The target is human Hikeshi (HIKESHI).

Target sequence: MFGCLVAGRLVQTAAQQVAEDKFVFDLPDYESINHVVVFMLGTIPFPEGMGGSVYFSYPDSNGMPVWQLLGFVTNGKPSAIFKISGLKSGEGSQHPFGAMNIVRTPSVAQIGISVELLDSMAQQTPVGNAAVSSVDSFTQFTQKMLDNFYNFASSFAVSQAQMTPSPSEMFIPANVVLKWYENFQRRLAQNPLFW

Starting minibinder sequence: SVEELAEEIRLALEYVQRMYERAKKLLEQGDVEKALRRLQLAYKWAKIALERAQELGLTELIEEAQELIQQIEELMEKIRESQ

Computed backbone of the complex, before any changes:
């Protein structure tokens, strides 16, 4: 279903379900993060006529959550890059997570994905500085993120002799990372706006 | 690999299971509208997961998805009959 990537960190692929239509990823040490990638893993798409509204949340000076709409992911645009460094001092907006009792550590930010009807999403306005605005900028950033992700994740690839199983740890086989990287890179080269 | 695709399908079915259990709890609390909305979304996800499991020939996940779909359908029908 969903993935969340920050440069220099492992990909998160197991979102916490906080409601039937709401999923979160924790972002520890959020003040060091400038950009986040939110994407569909590819096997389980959104139901027809639905998509995902993507929110960023951080604690304010009192430890209260502040939520901001970053933008959207859909079956037609299954990945997006969001700049979050400028948002850490912004005002929150109306959001679907405010009625929920979401438990979190005060120093940890969250990425929230709200599964919604596409018609409902079309009426929402993201905060103005969240999306990467230029195609060339976006393509260049995406290439740098993909290269960094591939190199970083590949450095954690292990042989069978080196495996140390842990129920709480998640692993990404290196061949899946390469396949995803090559396919995404090819699609960007063919159509820089496919995203 | 097939195993990685199976893990994504399994995770989706875990989400559907939680949606189903939450819907049952909402019905016990008398909140029929919220329960039905959860079941309708759970049903859509479960059907997608079943289709993907069938495409990959993942027999255990097919059976899990089919059981969950049947439970959801039965509960939604029970709600409709009580309205």
């Amino acid at each position: 279903m969903f993935g969340c990537l920050v440069a220099g960190r492992l990909v998160q692929t197991a979102a916490q379900q906080v409601a039937e239509d709401k999923f979160v990823f924790d972002l520890p040490d959020y003040e060091s993060i400038n950009h986040v990638v939110v994407f569909m893993l590819g096997t389980i798409p959104f139901p027809e006529g639905m998509g995902g509204s993507v929110y960023f949340s951080y604690p304010d000076s009192n430890g209260m959550p502040v939520w901001q709409l970053l933008g959207f992911v859909t079956n037609g645009k299954p990945s997006a890059i969001f700049k979050i460094s400028g948002l850490k001092s912004g005002e929150g907006s109306q959001h679907p997570f405010g009625a929920m009792n979401i438990v979190r550590t005060p120093s940890v930010a969250q990425i929230g994905i709200s599964v919604e009807l596409l018609d409902s999403m079309a009426q929402q306005t993201p905060v103005g500085n969240a999306a990467v605005s230029s195609v060339d900028s976006f393509t260049q950033f995406t290439q740098k993120m993909l290269d960094n992700f591939y190199n970083f994740a590949s450095s954690f690839a292990v042989s069978q002799a080196q495996m140390t199983p842990s129920p709480s740890e998640m692993f990404i086989p290196a061949n899946v990372v390469l396949k995803w990287y090559e396919n995404f890179q090819r699609r960007l080269a063919q159509n820089p706006l496919f995203w | 690999s097939v195993e990685e695709l199976a893990e994504e399908i399994r995770l989706a079915l875990e989400y559907v299971q939680r949606m189903y259990e939450r819907a049952k709890k909402l019905l016990e609390q008398g909140d029929v509208e919220k329960a039905l909305r959860r079941l309708q979304l759970a049903y859509k996800w479960a059907k997608i997961a079943l289709e993907r499991a069938q495409e990959l020939g993942l027999t255990e996940l097919i059976e899990e998805a089919q059981e969950l779909i049947q439970q959801i359908e039965e509960l939604m029908e029970k709600i409709r009959e009580s309205q």

All structures and binding effects described here are predictions rather than measurements, and they may be mistaken.

The first mutant of the binder combines M19I and E51L, and its predicted binding is slightly weaker. In helix 1, isoleucine rests against target E20 as methionine does, while position 51 in helix 2 has no lasting contact with the target in either form. Binder W45 gains a hydrogen bond to the backbone of target P45, so the contacts do not explain the decline. The starting design remains the parent sequence.

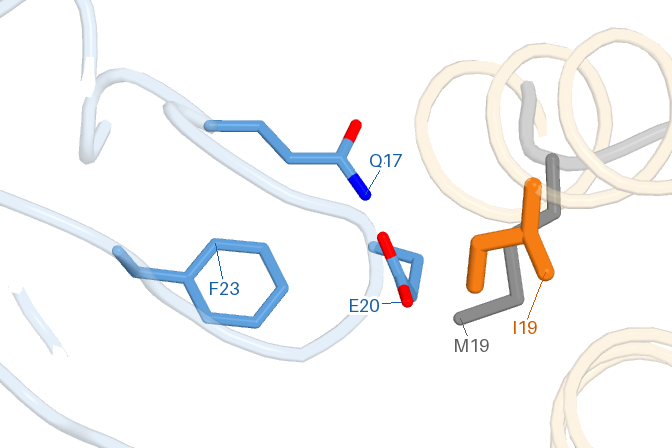
Binder M19I beside target Q17, E20 and F23, with the old side chain in gray, the new one in orange and target residues in blue. Here and below, any dashes link polar atoms that lie close in one sampled model; some don't hold up in repeat predictions, and the text doesn't count them.

Together, S1Y, M19L and R52M are computed to be highly unfavorable and are discarded. In the parent sequence, binder R52 lies against target T43 and I44 and hydrogen bonds to the T43 backbone, binder M19 touches target E20, and binder S1 has no stable partner. Methionine cannot donate arginine's side-chain hydrogen bond, a plausible cause, but the mutant cannot be placed reliably on the target and no mutation is isolated.

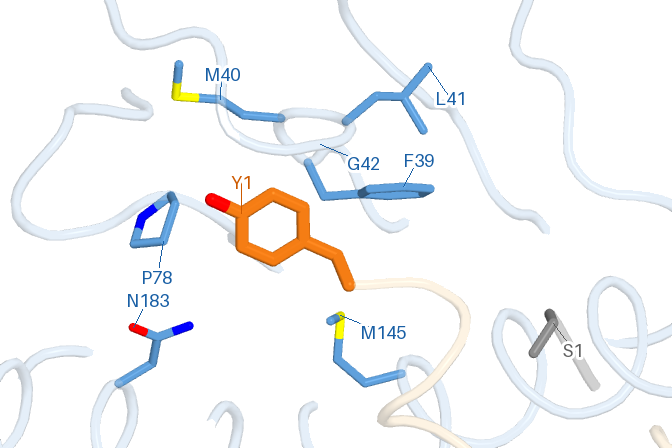
Binder S1Y, with the old binder overlaid on the new pose, near target F39, M40, L41, G42, P78, M145 and N183.

Pairing M19I with R37M leaves predicted binding about the same, and the parent sequence stands. Binder position 19 still meets target E20, and neither residue at 37 engages the target consistently. Binder W45 again bonds to the backbone of target P45, perhaps offsetting the contacts that binder L41 and I48 lose with target E20 and P47, respectively.

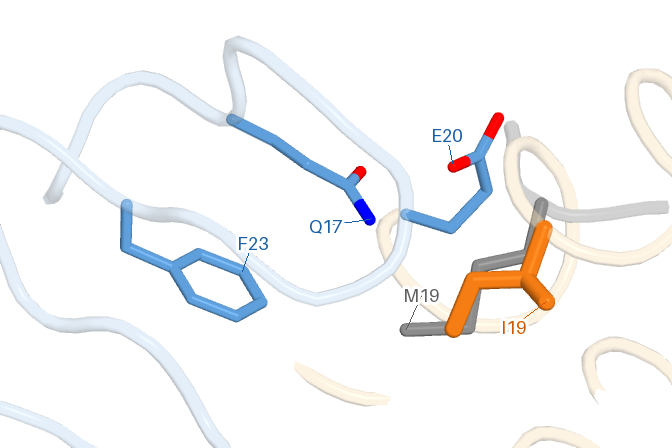
Binder M19I with target Q17, E20 and F23.

The mutant carrying L11R, M19I, R38A and K44I outperforms the parent sequence in silico by a wide margin and replaces it. Binder R11 keeps leucine's contact with target A14 and adds a hydrogen bond to the backbone of target T13. Binder I44 takes over lysine's contact with target P47, whose nonpolar ring may suit a hydrophobic partner. Binder I19 and A38 both touch target E20, although the salt bridge from position 38 is gone. Elsewhere, binder W45 gains its bond to target P45, while binder L41 and I48 release target M50 and P47. No single mutation can be credited.

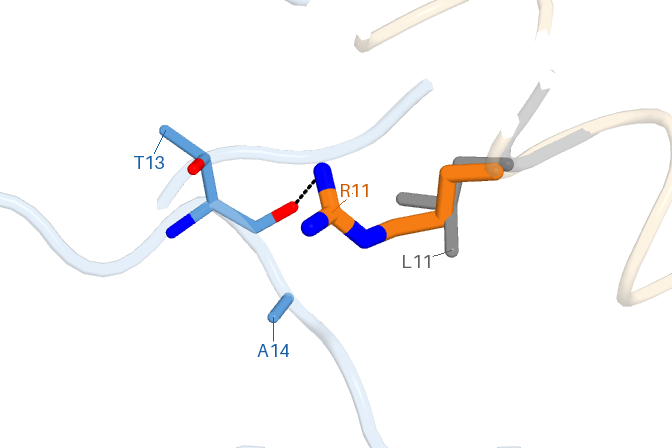
Binder L11R with target T13 and A14.

With I19H and the reversion I44K, predicted binding is much weaker, and neither is kept. The binder's isoleucines sit against target E20 and P47, and both give way to more polar side chains. Poorer nonpolar packing is a possible reason, but the model finds no dependable arrangement of the complex in which to examine either site.

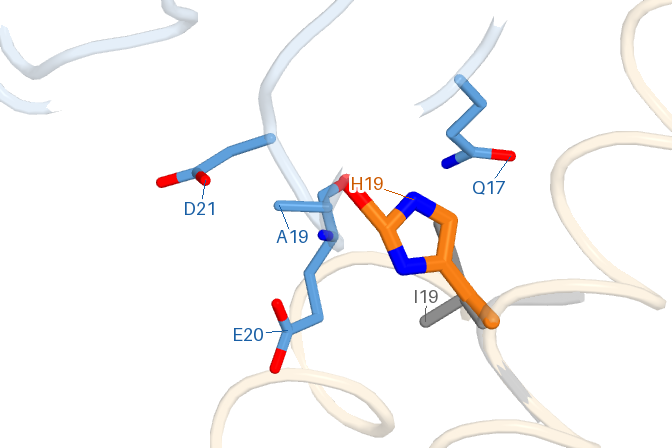
Binder I19H among target Q17, A19, E20 and D21.

The R11Y and Y15M double mutant underperforms severely in silico and is set aside. In the parent sequence, binder Y15 fits against target M1, Q17 and F23 and hydrogen bonds to the backbone of target A15, while binder R11 bonds to that of target T13. Methionine has neither tyrosine's ring nor its hydroxyl, and position 11 loses its guanidinium group. Either loss could matter, and the mutant's placement is too uncertain to describe new contacts.

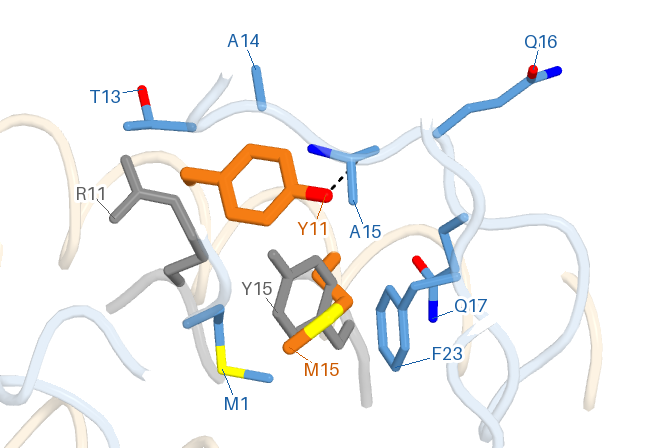
Binder Y15M and R11Y with target M1, T13, A14, A15, Q16, Q17 and F23.

On its own, L5R is computed to be favorable, and it enters the parent sequence. Leucine at this helix 1 position only grazes target T43, whereas arginine settles against it. A longer side chain with a polar tip may be a better neighbor for the partly polar threonine, although no new hydrogen bond appears.

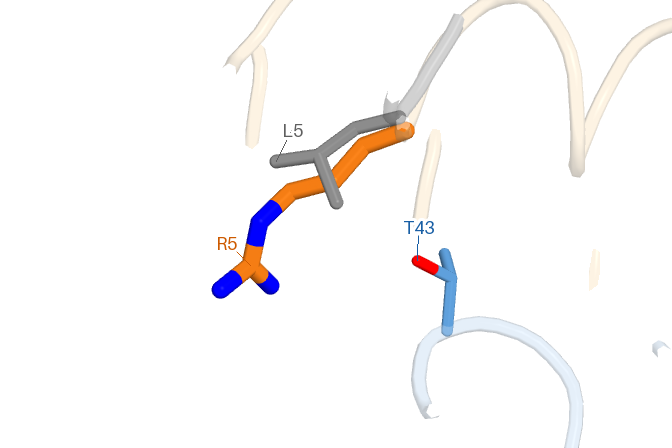
Binder L5R next to target T43.

Predicted binding is far weaker when Y15W accompanies the reversions R5L and I44K, so the parent sequence is retained. Tryptophan covers target M1, Q17 and F23 as tyrosine does, but lacks the bond to the backbone of target A15. Binder E8 also loses its hydrogen bonds to the backbone of target M1 and I44, suggesting that the larger ring displaces helix 1. Binder L5 and K44 still meet target T43 and P47, though the reversions may share the cost.

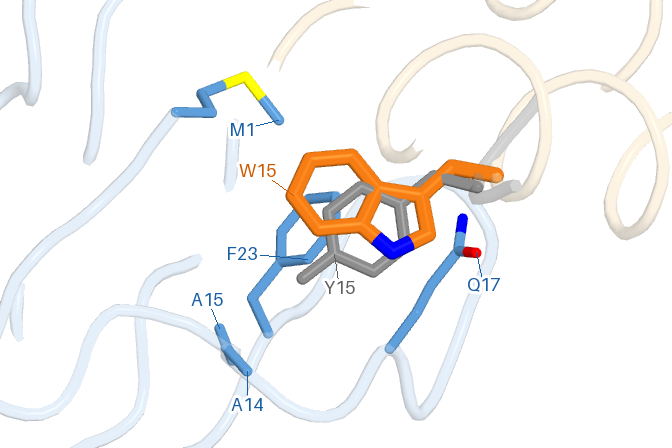
Binder Y15W with target M1, A14, A15, Q17 and F23.

The combination of E14R and L26R is computed to be roughly neutral and is not adopted. Binder position 14 has no regular target partner before or after, while R26 forms a new salt bridge with target E20. Binder R22 loses its own bridge to that glutamate and gains hydrogen bonds to the backbone of target Q17 and V18. One arginine appears to displace another, with little net benefit.

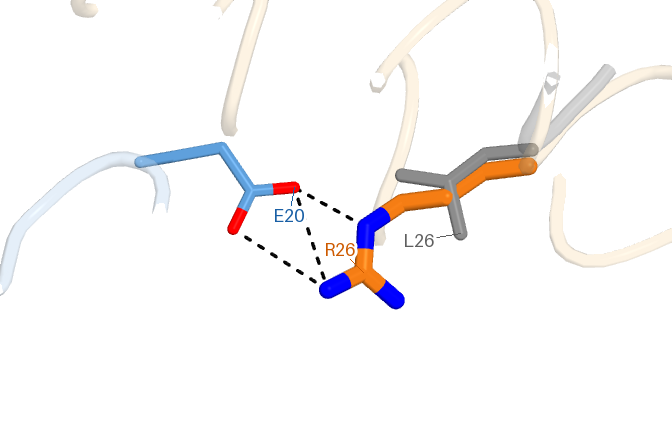
Binder L26R and target E20.

A mutant bearing R5L, A12G and I44K underperforms in silico and is dropped. The methyl group of binder A12 nestles against target M1 and I44, which glycine hardly reaches, and binder E8 loses its packing against the same pair. Binder L5 only brushes target T43, while binder K44 stays on target P47. A gap in the hydrophobic contact or glycine's low helix propensity could contribute, but neither can be separated from the reversions.

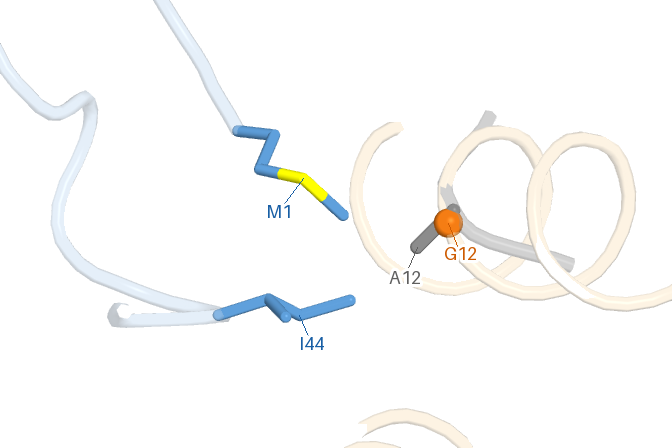
Binder A12G with target M1 and I44.

The single mutation Y15N makes predicted binding weaker and is not carried forward. Asparagine touches and hydrogen bonds to target Q17, but gives up tyrosine's contacts with target M1 and F23 and its bond to target A15. Binder E8 again loses its bonds to the backbone of target M1 and I44. New contacts from binder W45 and I48 apparently cannot compensate, which suggests that the site needs tyrosine's reach and aromatic surface.

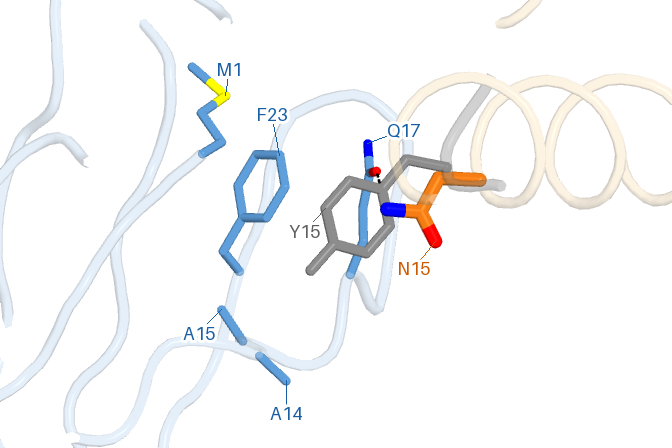
Binder Y15N with target M1, A14, A15, Q17 and F23.

With E4Y, predicted binding is slightly stronger, and the mutant becomes the parent sequence. Neither glutamate nor tyrosine at this helix 1 position makes a persistent contact with the target, and binder R22 loses its salt bridge to target E20. The contacts leave this small gain unexplained.

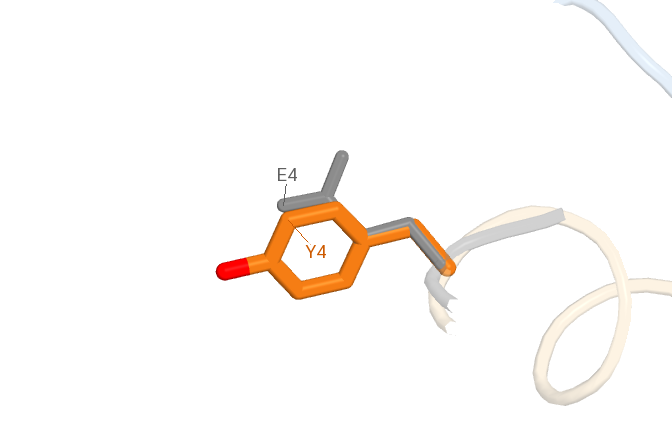
Binder E4Y, with no target residue near enough to be drawn.

The A38K mutant performs on a par with the parent sequence in silico, so alanine stays. Lysine keeps the contact with target E20 and restores a salt bridge from this position, and binder S1 picks up contacts with target A157, V158 and M170. The charge pair may do little more than repay the cost of removing water from both partners.

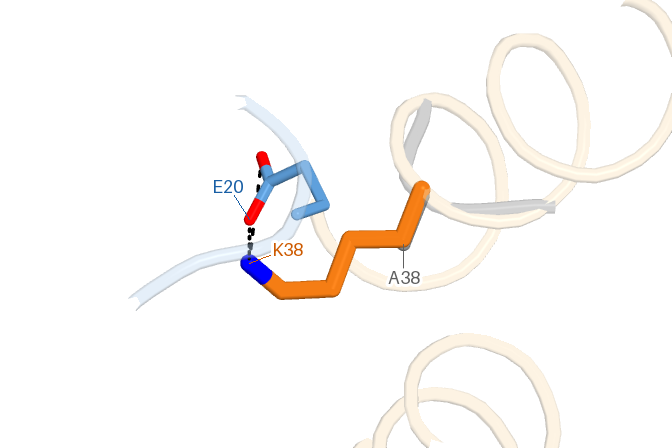
Binder A38K near target E20, with the old binder overlaid on the new pose.

Combining R5L, L26R and I44K leaves predicted binding essentially unchanged, and the parent sequence is kept. Binder position 5 now only skims target T43 as either arginine or leucine, binder K44 retains the contact with target P47, and binder R26 forms a salt bridge with target E20. Either L26R offsets the reversions or they cost little in this background, which cautions against blaming I44K alone for the earlier losses.

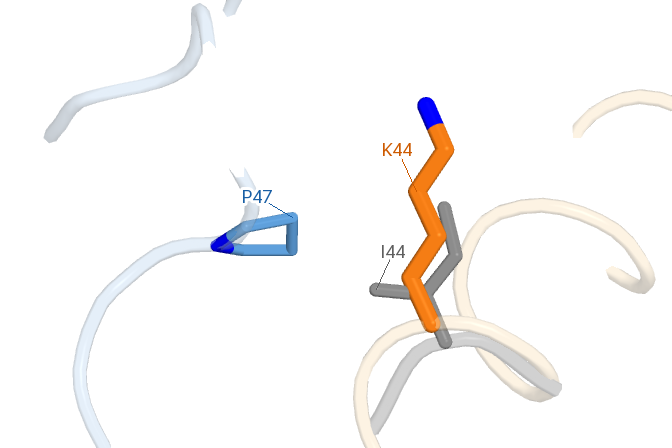
Binder I44K beside target P47.

The best design overall carries E4Y, L5R, L11R, M19I, R38A and K44I. Its predicted binding is far stronger than that of the starting design, and its interface is modelled with confidence.

Final sequence: SVEYRAEEIRRALEYVQRIYERAKKLLEQGDVEKALRALQLAYIWAKIALERAQELGLTELIEEAQELIQQIEELMEKIRESQ

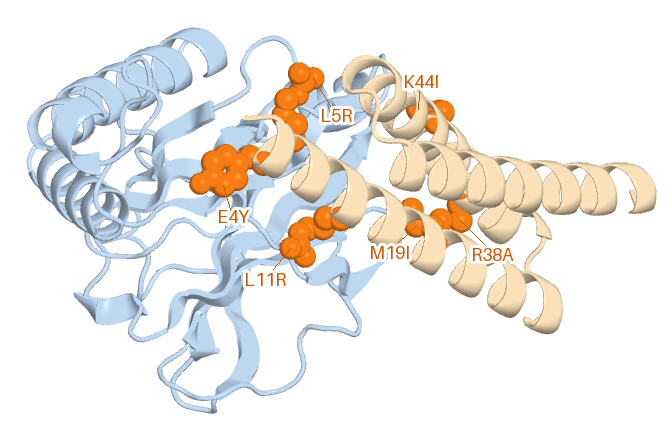
The whole final complex, with the target in pale blue, the binder in pale orange and side chains that differ from the start as orange spheres.

The predictions favor a binder that covers the nonpolar surface of target M1, F23, I44 and P47 while hydrogen bonding to the nearby backbone. On binder helix 1, the clearest preference is for tyrosine at 15, whose ring and hydroxyl serve both purposes. Binder E8 bonds to the backbone of target M1, T43 and I44, and binder I9 and A12 add nonpolar contact. On helix 2, aromatic W45 and aliphatic L41 and I48 supply packing, while R52 bonds to the backbone of target T43. The case for binder E8, I9, L41, W45 and I48 rests on modelled contacts alone, since none is mutated.

Around this core, the predictions favor arginine at binder position 5, at least in the background where it is introduced, and slightly favor tyrosine at 4. Binder R11, I19, A38 and I44 are favored as a set, although the bond from R11 to target T13 is absent from the final model. Extra salt bridges to target E20 bring no clear computed benefit. The changes to avoid are replacing binder Y15 and, on the less direct evidence of combined mutations, placing glycine at 12 or histidine at 19, or removing R52.